A methionine on a helical face marks this site on the target, a ferredoxin from Turicibacter. Its flexible, nonpolar side chain lies near valines and a leucine, with charged residues around them. The binder is a nanobody, a single antibody domain with three variable loops (CDR1 to CDR3) on a framework. Every structure and outcome here is a prediction, and real binding may differ.

The target sequence: MSTRYQECVDECLACMKACNFCFNACLIDDHMEPFAHCIHLTKDCADICSFVAKALSSQTNFKNQLCQVCAEICRVCSVECMKHAHTYQHCLRCAQACESCAIACDKVLEVY

The starting nanobody: EVQLVESGGGLVQAGGSLRLSCVASGITSGGHAMAWYRQPPGNERDWVATISPRITQYADSVKGRFTVSRDNAKNTLYLQMNSLEPEDTATYYCWDLRNVIWGQGTLVTVSS

Predicted starting complex, target first:
Amino acid sequence: MSTRYQECVDECLACMKACNFCFNACLIDDHMEPFAHCIHLTKDCADICSFVAKALSSQTNFKNQLCQVCAEICRVCSVECMKHAHTYQHCLRCAQACESCAIACDKVLEVY
Amino acid sequence: EVQLVESGGGLVQAGGSLRLSCVASGITSGGHAMAWYRQPPGNERDWVATISPRITQYADSVKGRFTVSRDNAKNTLYLQMNSLEPEDTATYYCWDLRNVIWGQGTLVTVSS
Repeated sequence: MSTRYQECVDECLACMKACNFCFNACLIDDHMEPFAHCIHLTKDCADICSFVAKALSSQTNFKNQLCQVCAEICRVCSVECMKHAHTYQHCLRCAQACESCAIACDKVLEVY
Repeated sequence: EVQLVESGGGLVQAGGSLRLSCVASGITSGGHAMAWYRQPPGNERDWVATISPRITQYADSVKGRFTVSRDNAKNTLYLQMNSLEPEDTATYYCWDLRNVIWGQGTLVTVSS
């Protein structure tokens, strides 16, 4: 597995963990309403990252399609979490993990 | 050493325009998310806008009036502010997600 593939798998796993933590933290917060989009997006992001890590580890034939979708979802999730990152550590960590994952997915795509 | 330096603030009448700049040094601004925040007098910092590859987002209070952009050759982030209102009075900060750093801020005062 190339260095780009291994890096992408590692970043997807880190992003899945950060997104799941953020999802739960947003759900149990007394101020749940401002986090509605964050809750939905972190769930979607964790799910796609988990799937892509598994698929790349098993040498999928669909790496380009999966990495493209994963990068898009991760960037949308990152930007949403950034709205709260000044105040909430779990949003900051999630935003950072999602951006790192999106960058790693882009490297697999060999974007010009 | 990573630094962000904001400029372009000043006093402007309601309905006016200003363009803020944030020059980054010690990092490349391209490929990563950067944001504008503002801190009204006596209040917490609020998110204003985010730019990342292929995505821009704005707080509801500034949509249609503010535009975030960047010039990667100059390593500079911009915030074009149109139709300014007294409620836009704040110190404006640029912020980098990857390094979690703030600039020193630039004061914008919008008079009635």

Numbering runs sequentially along each chain and follows no antibody scheme. The methionine is target M82, and at the start the binder's A33, T50, W95 and L97 gather around it. The binder's CDR2 faces target R75, V76 and V79, while its CDR3 reaches target L92, A95, Q96 and E99. Each round makes replacements in the binder and is compared with the reference, the leading design at that point, which is initially the starting nanobody.

Q: What happens with S to Y at position 52, I to T at 55 and L to P at 97?

A: The variant comes out far behind in the prediction and cannot be placed reliably on the target. In the reference, binder S52 grazes target R75 and V79, I55 covers target R75, V76 and V79, and L97 lies against target M82, A95, Q96 and E99, its backbone hydrogen-bonded to Q96. Proline has no backbone NH and restricts a loop, which may disturb that arrangement, but any of the replacements could contribute.

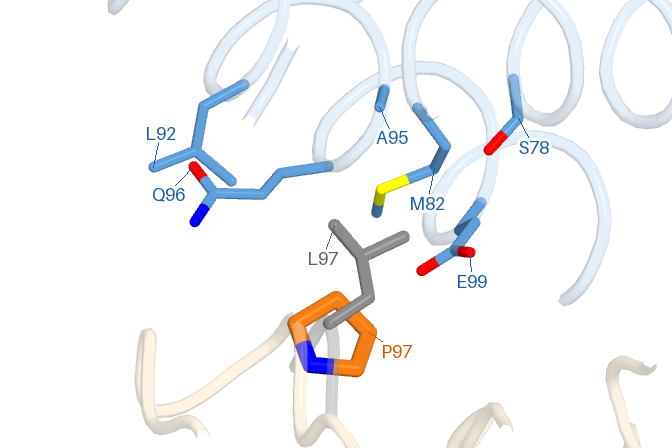
L to P at position 97 beside target M82, Q96 and E99, with the old side chain gray, the new one orange and target residues blue. Throughout, dashed lines are the polar contacts of just the one model drawn; the text goes by what most predictions agree on, which may be fewer bonds.

Q: What about P to T at position 53, Q to F at 57 and W to L at 95?

A: The modelled interaction gets weaker. Binder F57 adds target R75 to glutamine's contact with V79, but T53 only brushes R75, where proline rested. In CDR3, W95 covered target M82 and L92, whereas the smaller leucine scarcely reaches M82. Binder A33 also leaves target M82, so poorer burial of the methionine is a plausible cost.

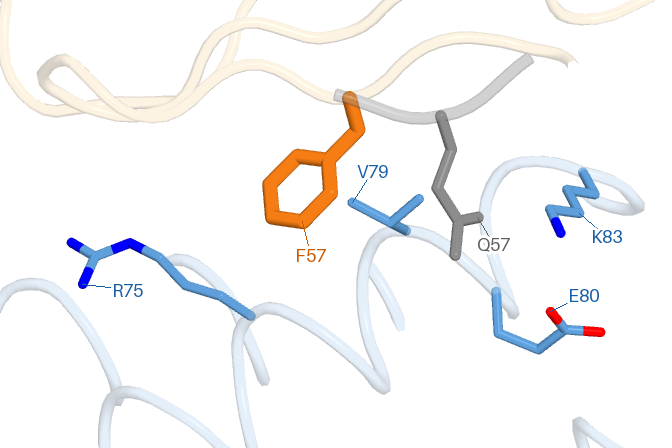
Q to F at position 57, with target R75, V79, E80 and K83.

Q: How does P to T at position 53 fare with V to M at 100?

A: It is predicted to bind much worse. Binder T53 again has only glancing contacts, while M100 keeps valine's contact with target L92 and extends to Q96. Losing proline's rigidity in CDR2 may matter, but the contacts do not explain so large a drop.

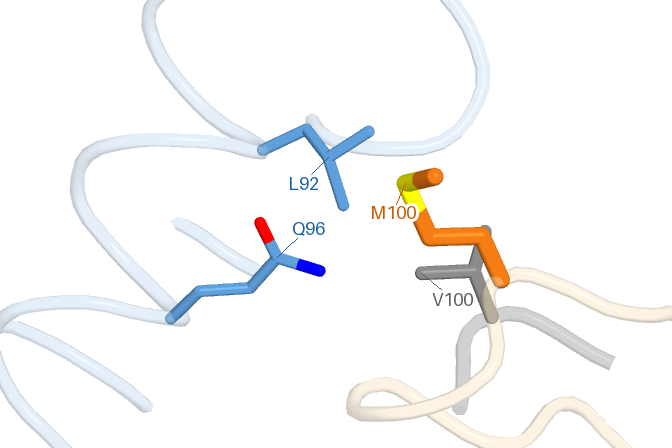
V to M at position 100, with target L92 and Q96.

Q: Suppose we take R to S at position 54 and L to G at 97?

A: The pair is predicted to destabilize the complex severely, leaving no trustworthy arrangement to inspect. Binder R54 had a salt bridge to target D106, though it also sat near the positive R75. Serine cannot form that bridge, and glycine removes the whole side chain that lay against target M82 and A95.

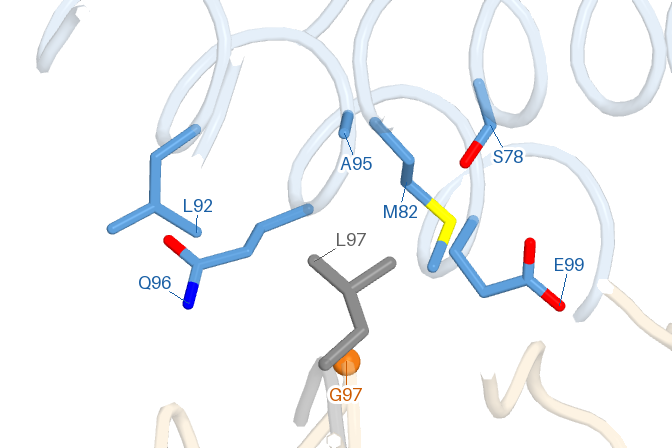
L to G at position 97, with target M82, A95, Q96 and E99.

Q: And R to I at position 54 with L to M at 97?

A: This too falls far behind in the prediction, with the binder's placement uncertain. Isoleucine cannot bridge to target D106 either. Methionine keeps position 97 nonpolar but trades leucine's branched shape for a flexible chain. Since both positions change together again, we cannot separate their effects.

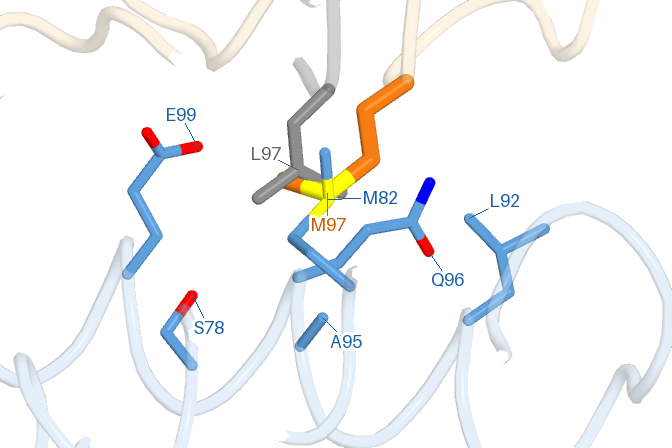
L to M at position 97, with target M82, A95, Q96 and E99.

Q: What follows from A to G at position 33 and Q to D at 57?

A: The variant is predicted to bind better and becomes the reference. Binder G33, in CDR1, gives up alanine's contact with target M82 but keeps the backbone hydrogen bond to target E99. In CDR2, D57 exchanges glutamine's contact with target V79 for a salt bridge to K83. That attraction may outweigh repulsion from nearby target E80, although glycine could share the credit.

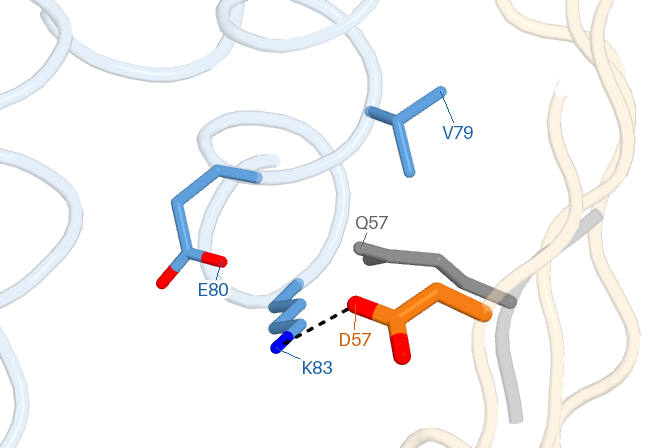
Q to D at position 57, with target V79, E80 and K83.

Q: What do A to G at position 35, S to R at 52 and P to I at 53 do?

A: The modelled interaction gets much weaker, and no dependable binding geometry emerges. Binder A35 lightly touched target M82, while S52 and P53 faced target R75. Arginine at 52 would bring a long, positive side chain toward that positive residue, so repulsion or crowding is a reasonable suspicion.

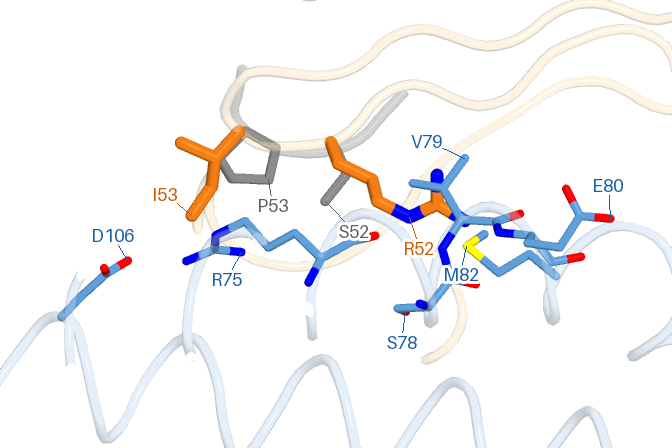
S to R at position 52 and P to I at 53, laid onto the earlier design's pose near target R75, V79 and D106.

Q: What if S to R at position 52 comes with I to L at 55?

A: Again the variant is predicted to bind far worse, with no credible placement. Leucine preserves the nonpolar character that binder I55 presents to target V76 and V79, though its branching differs. The arginine shared with the previous round is the likelier problem, but it is never tested alone.

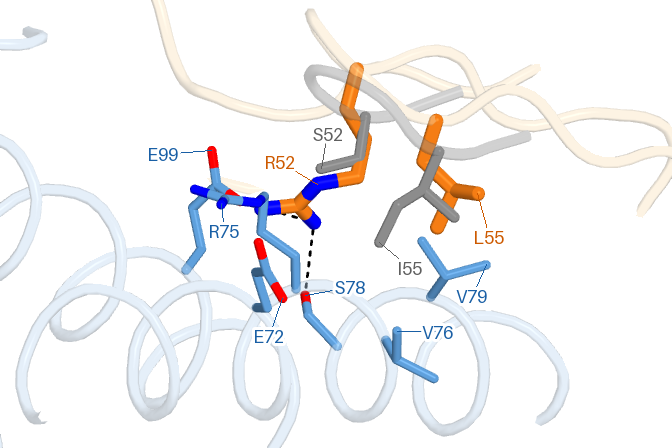
S to R at position 52 and I to L at 55, with target R75, V76 and V79.

Q: Where do H to R at position 32, S to L at 52 and P to A at 53 leave us?

A: They come out ahead in the prediction, and all are carried forward. Binder L52 settles against target R75 and E99, where serine hardly engaged the surface. Arginine and glutamate have nonpolar stems, which an uncharged leucine can cover, and this may explain the gain. Binder R32 and A53 only skim target E99 and R75, respectively. Binder R54 loses both its bridge to target D106 and its unfavorable closeness to R75, so that bridge appears dispensable here.

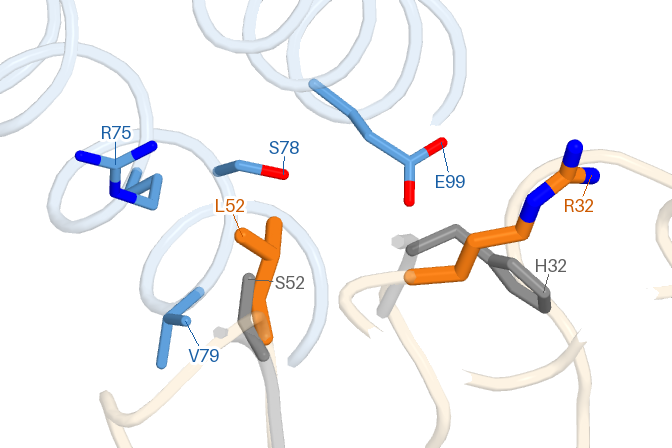
S to L at position 52 and H to R at 32, with target R75, V79 and E99.

Q: How about D to K at position 57 and W to Y at 95?

A: The prediction puts this variant far behind and offers no reliable complex. Lysine reverses the charge that paired with target K83. Tyrosine offers a smaller, more polar ring where binder W95 now covers target M82, A85 and L92. Either loss could be costly.

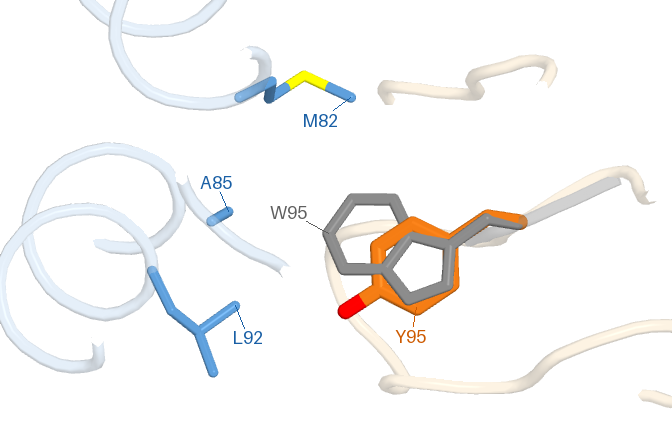
W to Y at position 95, laid onto the earlier design's pose beside target M82, A85 and L92.

Q: What comes of G to D at position 30 and T to A at 50?

A: Together they are predicted to stabilize the complex, giving a new reference. Position 30, in CDR1, has no consistent contact with the target before or after. Binder A50, in CDR2, keeps threonine's contact with target M82 and drops V79. Removing a hydroxyl from nonpolar surroundings may help, but the contacts alone do not account for the improvement.

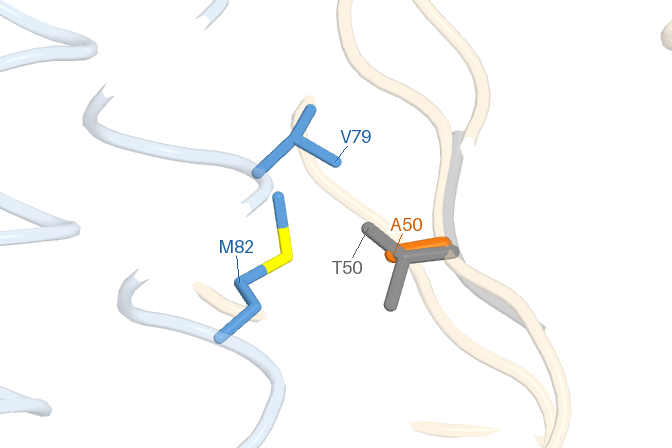
T to A at position 50, with target V79 and M82.

Q: Now take I to N at position 55, D to I at 57 and R to K at 98. What results?

A: The variant is predicted to bind worse. Binder N55 gains a hydrogen bond to target E72 but leaves V76. Binder I57 lies along target V79, E80 and K83 without aspartate's salt bridge. In CDR3, R98 had a salt bridge to target E99, whereas K98 makes a backbone hydrogen bond to Q96. The new contacts apparently do not repay the lost charge pairs and nonpolar cover.

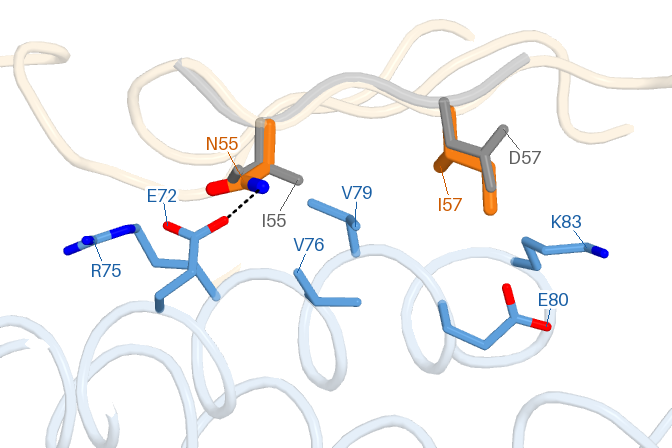
I to N at position 55 and D to I at 57, with target E72, V76, V79 and K83.

Q: What does L to V do at both positions 52 and 97?

A: It weakens the modelled interaction. Binder V52 keeps target R75 and picks up S78 and V79, but no longer reaches E99. Binder V97 retains target M82 and the backbone bond to Q96, yet loses its fit against A95, Q96 and E99. Valine is one carbon shorter, so reach probably matters at one or both positions.

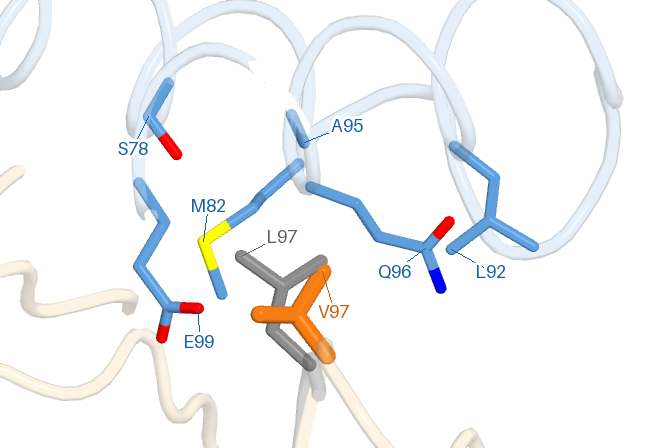
L to V at position 97, with target M82, A95, Q96 and E99.

Q: What is the effect of A to V at position 50 and A to R at 53?

A: The variant finishes about level in the prediction, and the reference stays. Binder V50 contacts target M82 as alanine does. Binder R53 forms a salt bridge to target D106 but also presses against the positive R75, so attraction and repulsion may cancel.

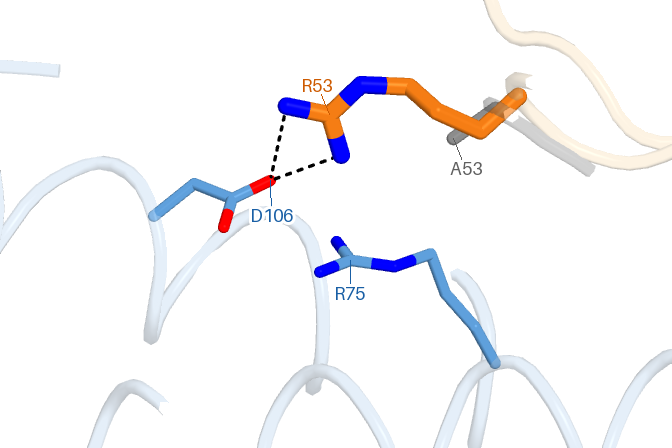
A to R at position 53, with target R75 and D106.

Q: Consider G to T at position 33, D to H at 57 and L to M at 97. How do they fare?

A: They are predicted to destabilize the complex greatly. Binder T33 still hydrogen-bonds to target E99, but H57 touches target V79 instead of bridging to K83, and M97 loses target M82. Binder I55 also comes off target V76 and V79, while the framework's W47 gains V79 and M82. This suggests that the nanobody shifts into a poorer fit.

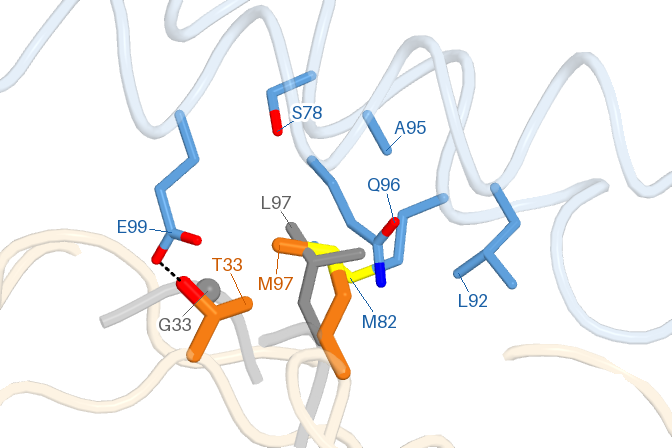
L to M at position 97 and G to T at 33, with target M82, Q96 and E99.

Q: What happens with A to S at position 50, I to T at 55 and L to S at 97?

A: The design comes out behind in the prediction. Binder S50 and T55 keep their predecessors' contacts, but bring hydroxyls to target M82, V76 and V79. Binder S97 hydrogen-bonds to target E99 and abandons M82 and A95. These polar groups are probably poor substitutes for nonpolar cover.

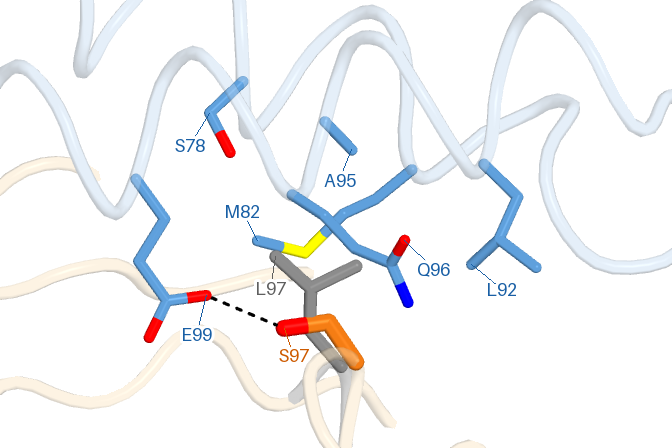
L to S at position 97, with target M82, A95, Q96 and E99.

Q: And L to F at position 52 with L to D at 97?

A: The modelled interaction gets weaker. Binder F52 keeps target R75 and E99 and adds S78 and A102. Binder D97 keeps the backbone bond to target Q96, but sheds leucine's nonpolar contacts and sets a negative charge beside E99. Binder W95 also loses target M82, making the aspartate the more likely liability.

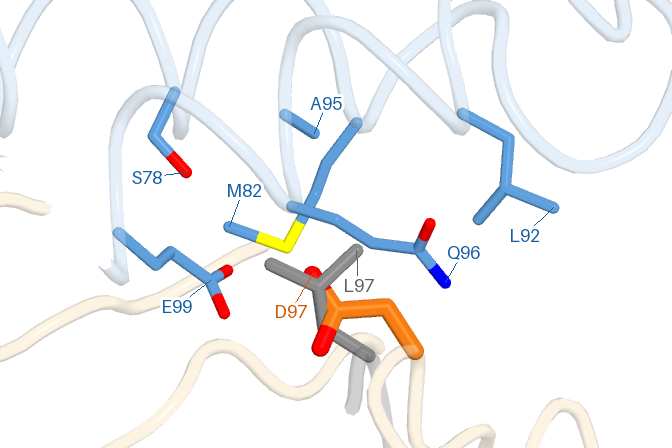
L to D at position 97, with target M82, Q96 and E99.

Q: What about I to F at position 55 and L to Y at 97?

A: This pair is predicted to bind much worse. Binder F55 keeps target V76 and V79 but loses R75. Binder Y97 looks well connected, hydrogen-bonding to target S78 and E99 and reaching L92. However, binder W95 trades target M82 for H86, and D57 sits less closely against target K83. The larger rings may displace their neighbors, costing more than the new bonds supply.

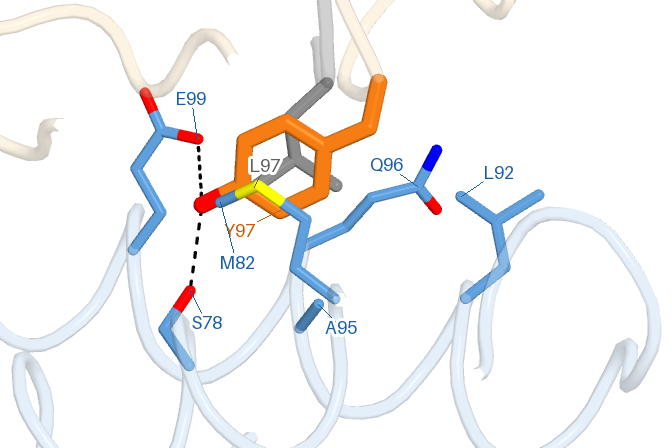
L to Y at position 97, with target S78, M82, L92 and E99.

The best design overall is the reference from round 11, which comes out far ahead of the start in the prediction and has a confidently modelled interface. It carries D30, R32, G33, A50, L52, A53 and D57.

Its sequence: EVQLVESGGGLVQAGGSLRLSCVASGITSDGRGMAWYRQPPGNERDWVAAILARITDYADSVKGRFTVSRDNAKNTLYLQMNSLEPEDTATYYCWDLRNVIWGQGTLVTVSS

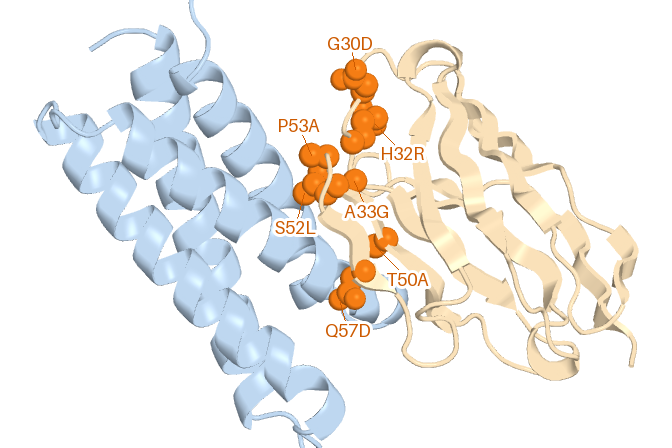
The whole final complex, with the target pale blue, the binder pale orange and side chains that differ from the start as orange spheres.

For this target, the predictions favor close nonpolar cover of M82 and its surroundings: a large tryptophan at binder position 95, leucine at 97 and a small alanine or valine at 50. They favor leucine at 52 against target R75 and E99, and isoleucine at 55 over target V76 and V79. Around these, binder D57 pairs with target K83, while binder R98 and the backbone of G33 engage target E99. The framework contributes too, with binder Y37 hydrogen-bonded to the backbone of target M82, Y37 and W102 against target H86, and W47 against target K83.

The predictions disfavor arginine at 52, giving up the negative charge at 57, a smaller side chain at 95 and every alternative tried at 97, although these replacements always come with others. Above all, they favor preserving the fit around target M82 over adding hydrogen bonds that disturb it.